Biochemist: The target is an HMA domain-containing protein from Microcystis.

Target sequence: MLVFSYKVTEVTTMTITLKVPSIACEGCANTITKAINNQQPAAQISVDVANKIVTVETTASRAEIAQWISEVGHTVESGSES

Starting minibinder: EINFEFDTPADFSAAATELIERREANRGSLPEFRRHLRRFQDARPRVVRNFDRELEGRVDEERRERLRQLVEEEMDAIIEELRRRARS

Backbone model:
């Protein structure tokens, strides 16, 4: 494990899955995607609107992703981990 | 039963989910659905103000504006989805 001051790309990309029961439609999915991409433009987000699941490939922690989702008014269920 | 006394974007989205599911299950009448839709439209400004006020002083002004815009866009998309489903 190594962290370098200026290069963090592709080193610790993880797949994070969160349950977000407040997702109503594709508009919600777009907002969540933009909220995360505002912080990490390279993050890849997939949203399953029917099941209320957000999947993110990112270098950020689960806590950071959950925080950014909550900042746009969505609720992330705790205890959903993968 | 749908809670129309929502104060937050999360409540707004959750209530919209319930209304959409009711429509897809063909439960309730179309006039009733349209009455509910108007409540979302009427609530939009209040929910945005509450959200914006909650952010005041907690994030910088640029970030606050971006988050508010995202929430406004989301609420507009939700309302448009509800309007689309009211056309039957």
């Amino acid at each position: 494990m190594l962290v370098f001051s200026y290069k963090v790309t592709e080193v610790t990309t993880m797949t994070i899955t969160l349950k977000v029961p407040s997702i109503a439609c594709e508009g919600c999915a777009n907002t969540i995607t933009k909220a995360i991409n505002n912080q990490q433009p390279a993050a890849q987000i997939s949203v399953d609107v029917a099941n209320k699941i957000v999947t993110v490939e990112t270098t950020a922690s689960r806590a950071e992703i959950a925080q950014w989702i909550s900042e746009v008014g969505h609720t992330v269920e705790s205890g959903s981990e993968s | 039963e749908i809670n129309f006394e929502f104060d937050t974007p999360a409540d707004f989205s959750a209530a919209a989910t319930e209304l959409i599911e009711r429509r897809e299950a063909n439960r309730g009448s179309l006039p009733e659905f349209r009455r509910h839709l108007r409540r979302f439209q009427d609530a939009r400004p209040r929910v945005v103000r509450n959200f914006d006020r909650e952010l005041e002083g907690r994030v910088d002004e640029e970030r606050r504006e971006r988050l508010r815009q995202l929430v406004e866009e989301e609420m507009d998309a939700i309302i448009e989805e509800l309007r689309r489903r009211a056309r039957s």

Structural biologist: Every structure and binding effect here is a computed prediction, with no measurement behind it.

Biochemist: The first candidate is A16G. What does that alanine touch?

Structural biologist: It sits in binder helix 1, grazing target A24. The edit is predicted to weaken binding greatly, leaving no reliable placement for the binder. So slight a contact hardly explains that; glycine's flexibility may destabilize the helix.

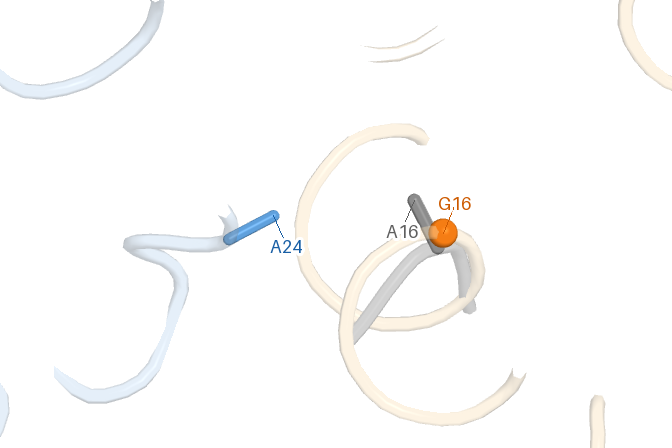
A16G near target A24, overlaid on the earlier pose, with the old side chain gray, the new orange and the target blue. These views use one predicted model apiece and draw its polar contacts as dashes; the text goes by what most predictions agree on, which may be fewer bonds.

Biochemist: What about F51Y+R66L?

Structural biologist: F51, in helix 2, rests against target E71 and V72, while R66, in helix 3, brushes target N38. The pair is predicted to strengthen binding and becomes the current lead. Y51 hydrogen-bonds to the backbone of E71, presumably through its added hydroxyl, and L66 packs against N38. Binder R63 also gains contacts with target N38 and Q39. Either edit could be responsible.

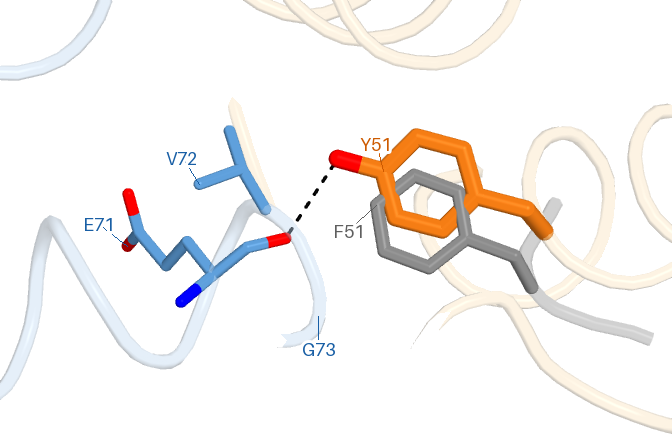
F51Y with target E71, V72 and G73.

Biochemist: And E73D, in helix 3?

Structural biologist: Binder E73 forms a salt bridge with target K34. Shortening it is predicted to be neutral, so the lead stays. Aspartate makes no lasting contact, suggesting that this bridge contributes little.

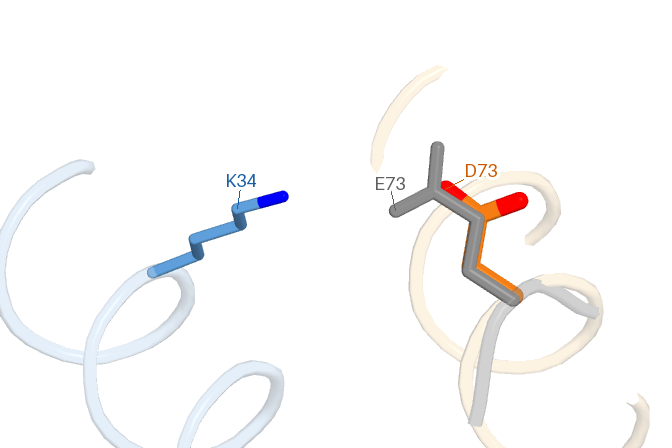
E73D with target K34.

Biochemist: How does S13A+R63N fare?

Structural biologist: S13, in helix 1, lightly touches target S22, A24, G73 and H74. R63 hydrogen-bonds to target N38, lies against Q39 and pairs with E71's charge. This candidate is far inferior by the score. A13 touches much what serine does, while N63 keeps only the N38 bond. The lost arginine contacts may matter, but so may the missing serine hydroxyl.

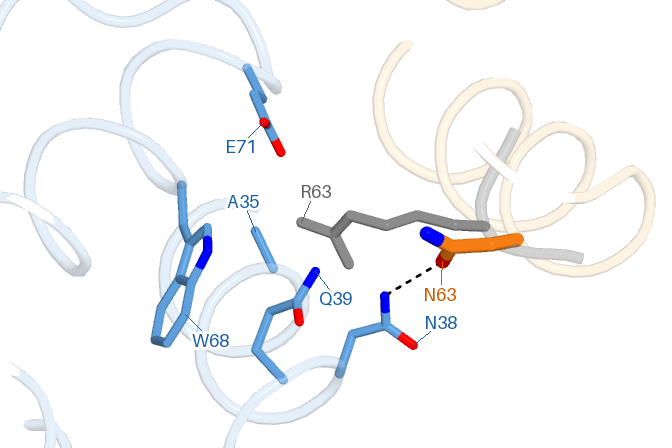
R63N with target N38, Q39 and E71.

Biochemist: What does L67K do?

Structural biologist: L67, in helix 3, skims target E71 and V72. Lysine is predicted to weaken binding. It forms a salt bridge with E71, but binder R63 loses its own, along with its N38 and Q39 contacts. The neighbouring positive charges probably compete, so the new bridge comes at a cost.

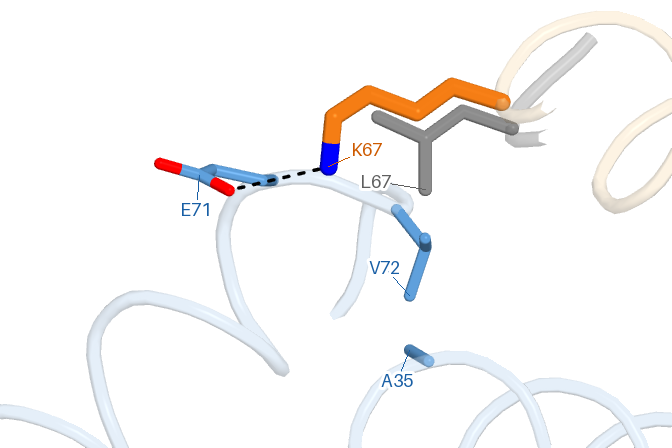
L67K with target A35, E71 and V72.

Biochemist: Next is A16V+L66Y.

Structural biologist: Binder A16 is just within reach of target A24, and L66 leans on target N38. The candidate is predicted to bind more weakly. V16 packs against A24 and Y66 still meets N38, so the contacts offer no explanation. Valine's poorer fit to helices is one possibility.

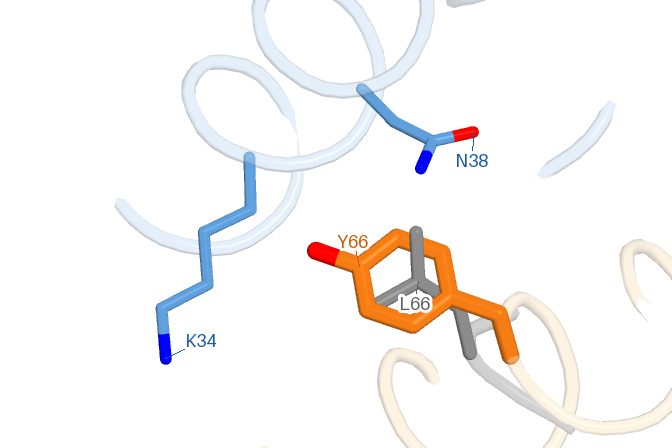
L66Y with target K34 and N38.

Biochemist: What happens with E74F?

Structural biologist: E74, in helix 3, nestles against target C28, T31 and H74, hydrogen-bonding to that histidine. The edit is predicted to be neutral. The ring keeps the packing and adds target G73, perhaps making up for the lost hydrogen bond.

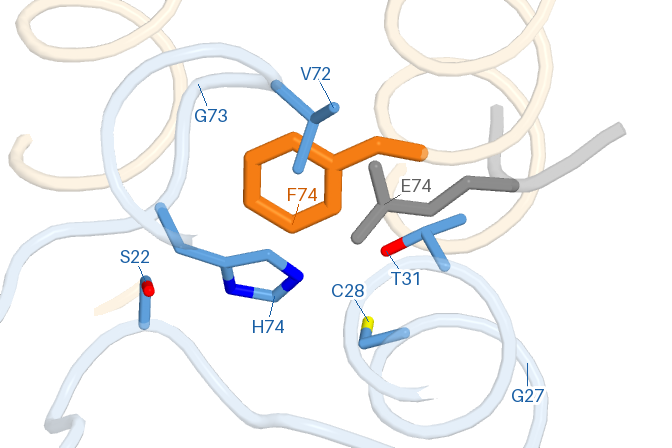
E74F with target C28, T31, G73 and H74.

Biochemist: And L67Y+L70M?

Structural biologist: Binder L67 has only glancing contact with target E71 and V72. L70 packs against K34 and A35 on a target helix and makes a backbone hydrogen bond to T31. The pair is level with the current lead by the score. Y67 hydrogen-bonds to E71 and lies against V72, and M70 covers T31, K34 and A35. Losses elsewhere, including binder R63's bond to N38, may cancel those gains.

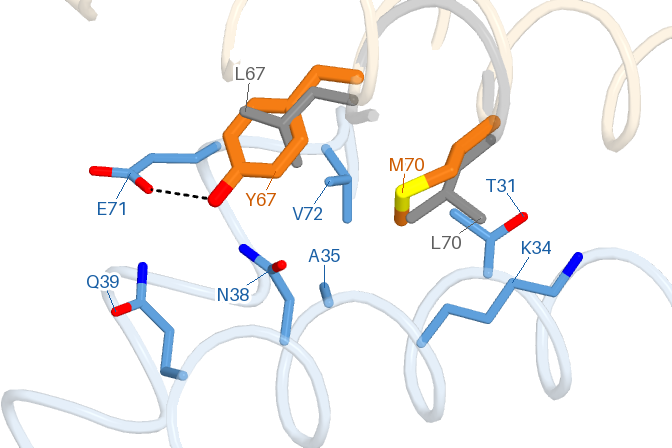
L67Y+L70M with target T31, K34, A35, E71 and V72.

Biochemist: Where does R63M+L67D land?

Structural biologist: Both binder positions face target E71, R63 through its salt bridge and L67 only loosely. The combination is predicted to be strongly deleterious, and the docking becomes uncertain. Removing a positive charge while adding a negative one near E71 plausibly causes repulsion.

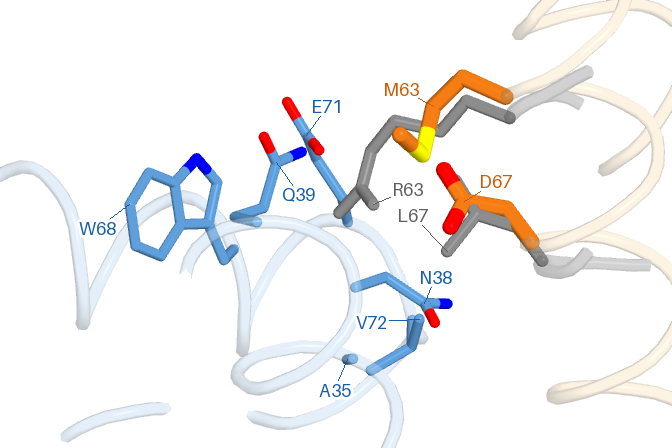
R63M+L67D with target N38, Q39, E71 and V72.

Biochemist: What about I20A, in helix 1?

Structural biologist: I20 packs against A24 in a target loop. Trimming it is predicted to weaken binding sharply. Alanine no longer holds any contact, and binder E81 comes away from target C25. Isoleucine's hydrophobic bulk probably helps seat the binder against this loop.

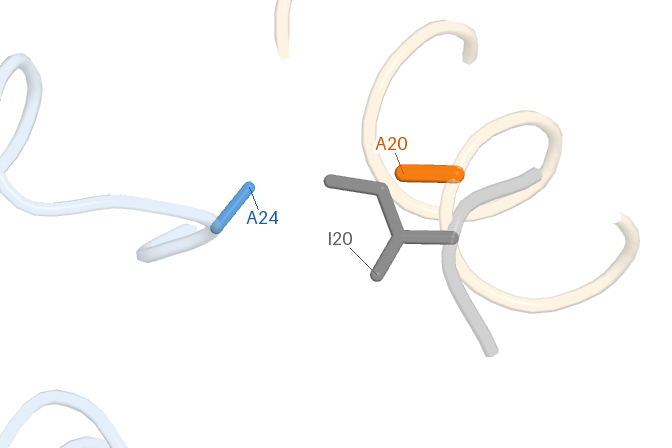
I20A with target A24.

Biochemist: And E74I?

Structural biologist: This replaces the binder glutamate lying against target C28, T31 and H74. It is predicted to bind far more weakly, with no dependable binding mode. Since phenylalanine is tolerated, losing the charge is an unlikely cause. Isoleucine branches right beside the backbone, which may crowd the site or strain the helix.

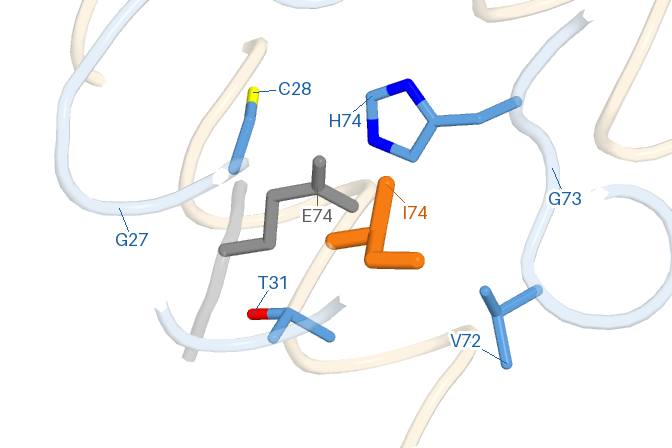
E74I with target C28, T31 and H74.

Biochemist: How about V71I+E73R?

Structural biologist: Binder V71, in helix 3, contacts target V72, and E73 pairs with target K34. The result is inferior by the score. I71 keeps its contact, while R73 puts a positive charge beside the lysine. Repulsion could cost more than simply losing the bridge, though the larger isoleucine may contribute.

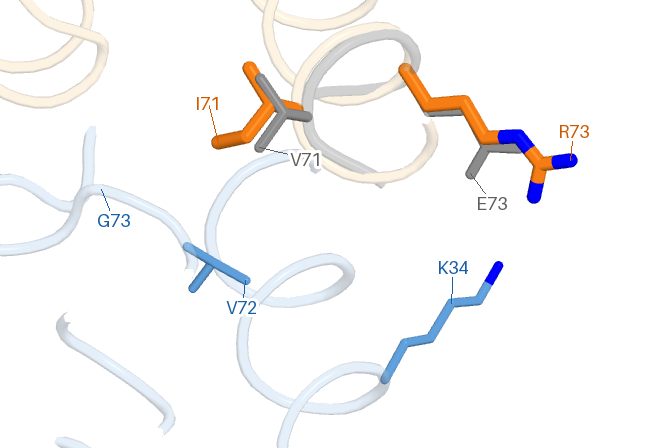
V71I+E73R with target K34 and V72.

Biochemist: Then R63P+E74M?

Structural biologist: Binder R63 engages target N38, Q39 and E71, while E74 engages target C28, T31 and H74. Together the edits are predicted to be neutral. Proline makes no stable contact, methionine preserves the packing at 74, and binder S13 gains a hydrogen bond to the backbone of target G73. So the arginine is dispensable here, although methionine may be compensating.

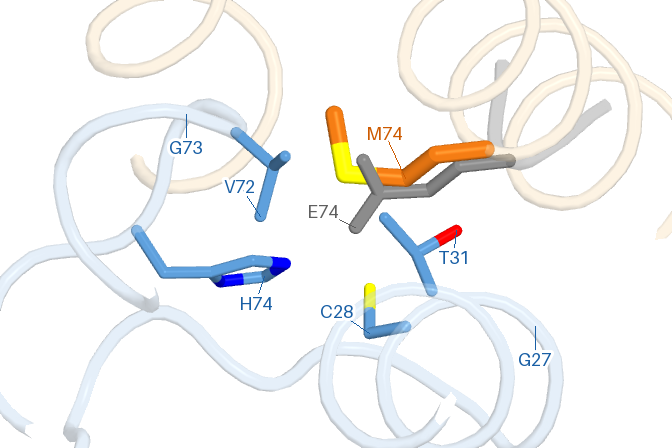
E74M with target C28, T31 and H74.

Biochemist: What does A10Q+L67V give?

Structural biologist: A10, in helix 1, sits against target G73, and L67 grazes target E71 and V72. Predicted binding is essentially unchanged. Q10 extends to target H74 and V67 packs against E71, but these added contacts apparently bring little.

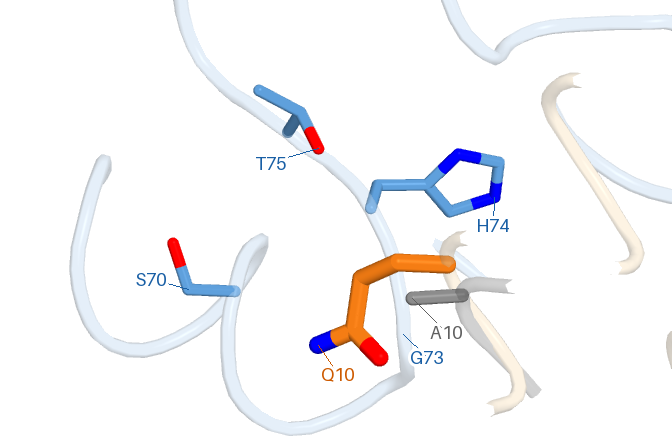
A10Q with target G73 and H74.

Biochemist: And I20A+L67E?

Structural biologist: Binder I20 rests on target A24, and L67 lies near target E71 and V72. The pair is predicted to be severely deleterious, with no trustworthy arrangement of the complex. I20A alone carries a large penalty, so any harm from placing glutamate near E71 can't be separated out.

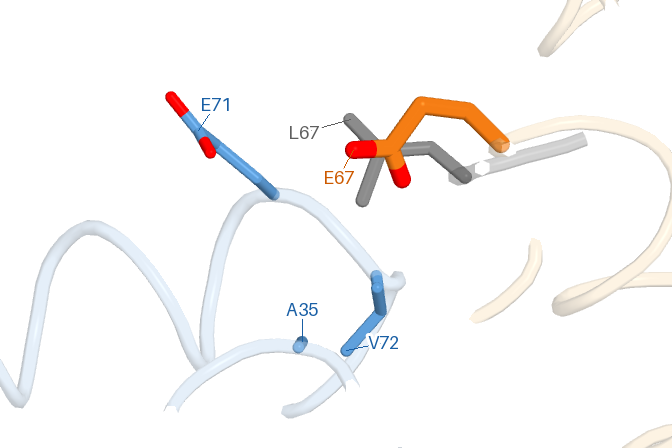
L67E near target E71 and V72, overlaid on the earlier pose.

Biochemist: What about S13G+L67Q?

Structural biologist: Both touch the target lightly, S13 around S22, A24, G73 and H74, and L67 at E71 and V72. This candidate is predicted to bind much more weakly, and its position on the target is unresolved. Glycine may loosen helix 1, or glutamine may be a poor substitute for leucine's nonpolar surface.

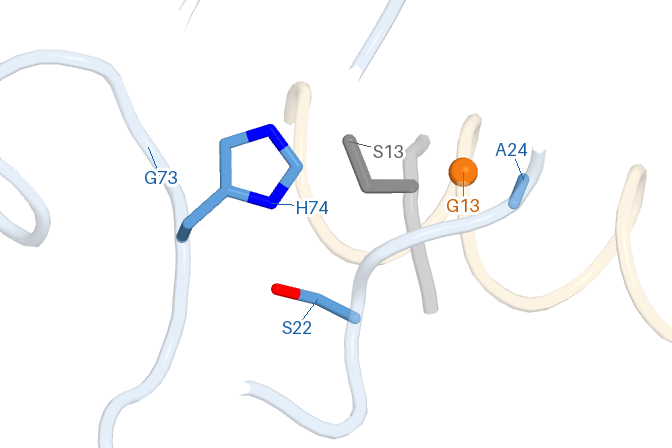
S13G with target S22, A24, G73 and H74.

Biochemist: And S13L?

Structural biologist: The binder serine only skims the target loops carrying S22 and H74. Leucine is predicted to strengthen binding, making this the current lead. It packs against target G73 and H74, although binder A10 loses its G73 contact. The larger side chain probably fills space that serine leaves empty.

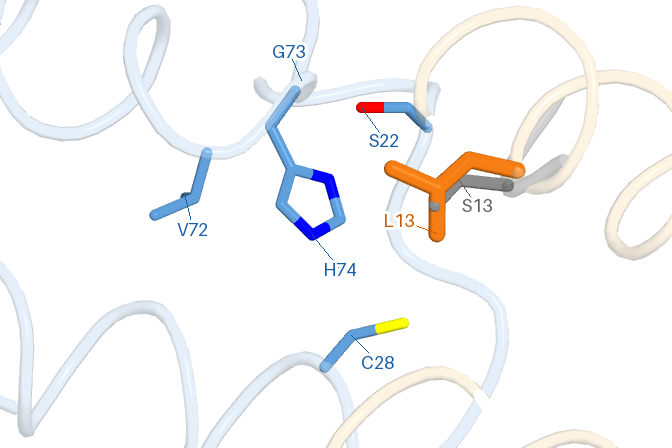
S13L with target S22, G73 and H74.

Biochemist: What happens with L13N+E74Q?

Structural biologist: Binder L13 covers target G73 and H74, and E74 meets that same histidine, plus C28 and T31. The pair is predicted to bind more tightly and takes over as the current lead. N13 hydrogen-bonds to the backbone of G73 while staying against H74, and binder A10 regains G73. Q74 keeps glutamate's contacts and adds a hydrogen bond to the backbone of target V72. Amides can donate to backbone carbonyls, which leucine and charged glutamate cannot. That may explain the gain, though neither edit is tested alone.

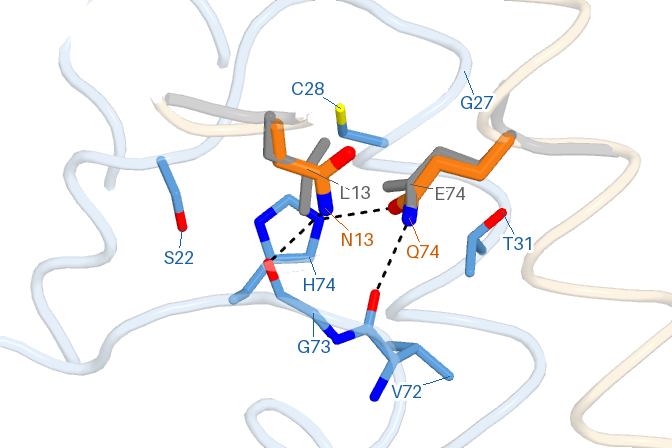
L13N+E74Q with target C28, T31, V72, G73 and H74.

Biochemist: And I78V, in helix 3?

Structural biologist: I78 packs against target C28. The edit is predicted to be neutral, so it is not kept. Valine only brushes target A24, C25 and C28, but binder T17 gains contacts with target I23 and A24, possibly offsetting the looser fit.

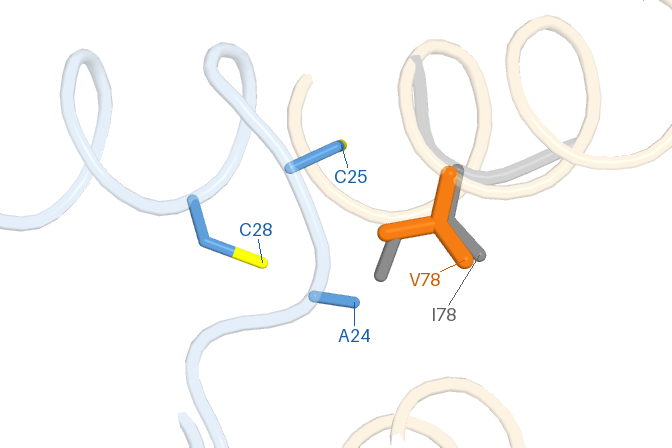
I78V with target A24, C25 and C28.

Biochemist: Which design comes out best overall?

Structural biologist: The one carrying S13N+F51Y+R66L+E74Q. It has a confidently modelled interface and is predicted to bind far more tightly than the starting design.

Final sequence: EINFEFDTPADFNAAATELIERREANRGSLPEFRRHLRRFQDARPRVVRNYDRELEGRVDEERRELLRQLVEEQMDAIIEELRRRARS

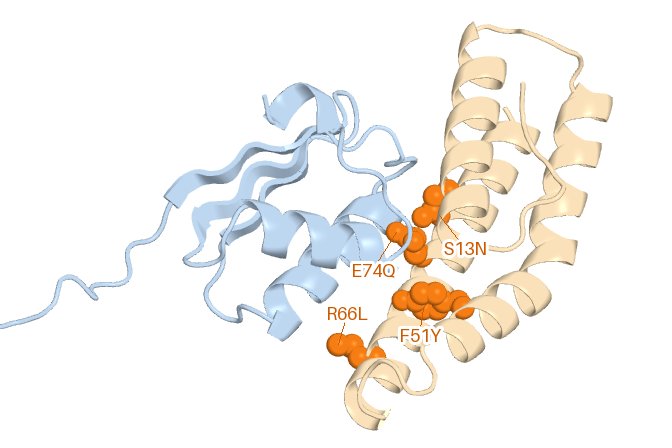
The final complex, with the target pale blue, the binder pale orange and side chains that differ from the start as orange spheres.

Biochemist: So what does this target want from a binder?

Structural biologist: The predictions favor hydrogen bonds to the target backbone from E71 to G73, supplied by binder Y51, Q74 and N13, each introduced alongside another edit. Position 13 does well with enough side chain to reach target H74, and position 20 needs hydrophobic bulk against target A24. Position 74 accepts several side chains that pack against target C28 and T31.

Along helix 3, the favored design places L66, L70, V71 and I78 against target N38, A35, V72 and C28, respectively. Its salt bridges, from R63 to target E71 and from E73 to target K34, appear less essential.

The predictions argue against glycine at binder position 16, alanine at 20, isoleucine at 74 and lysine at 67. Less certainly, because the evidence comes from paired edits, they also disfavor shrinking residue 13, putting an acid at 67 near target E71, or placing a positive charge at 73 beside target K34.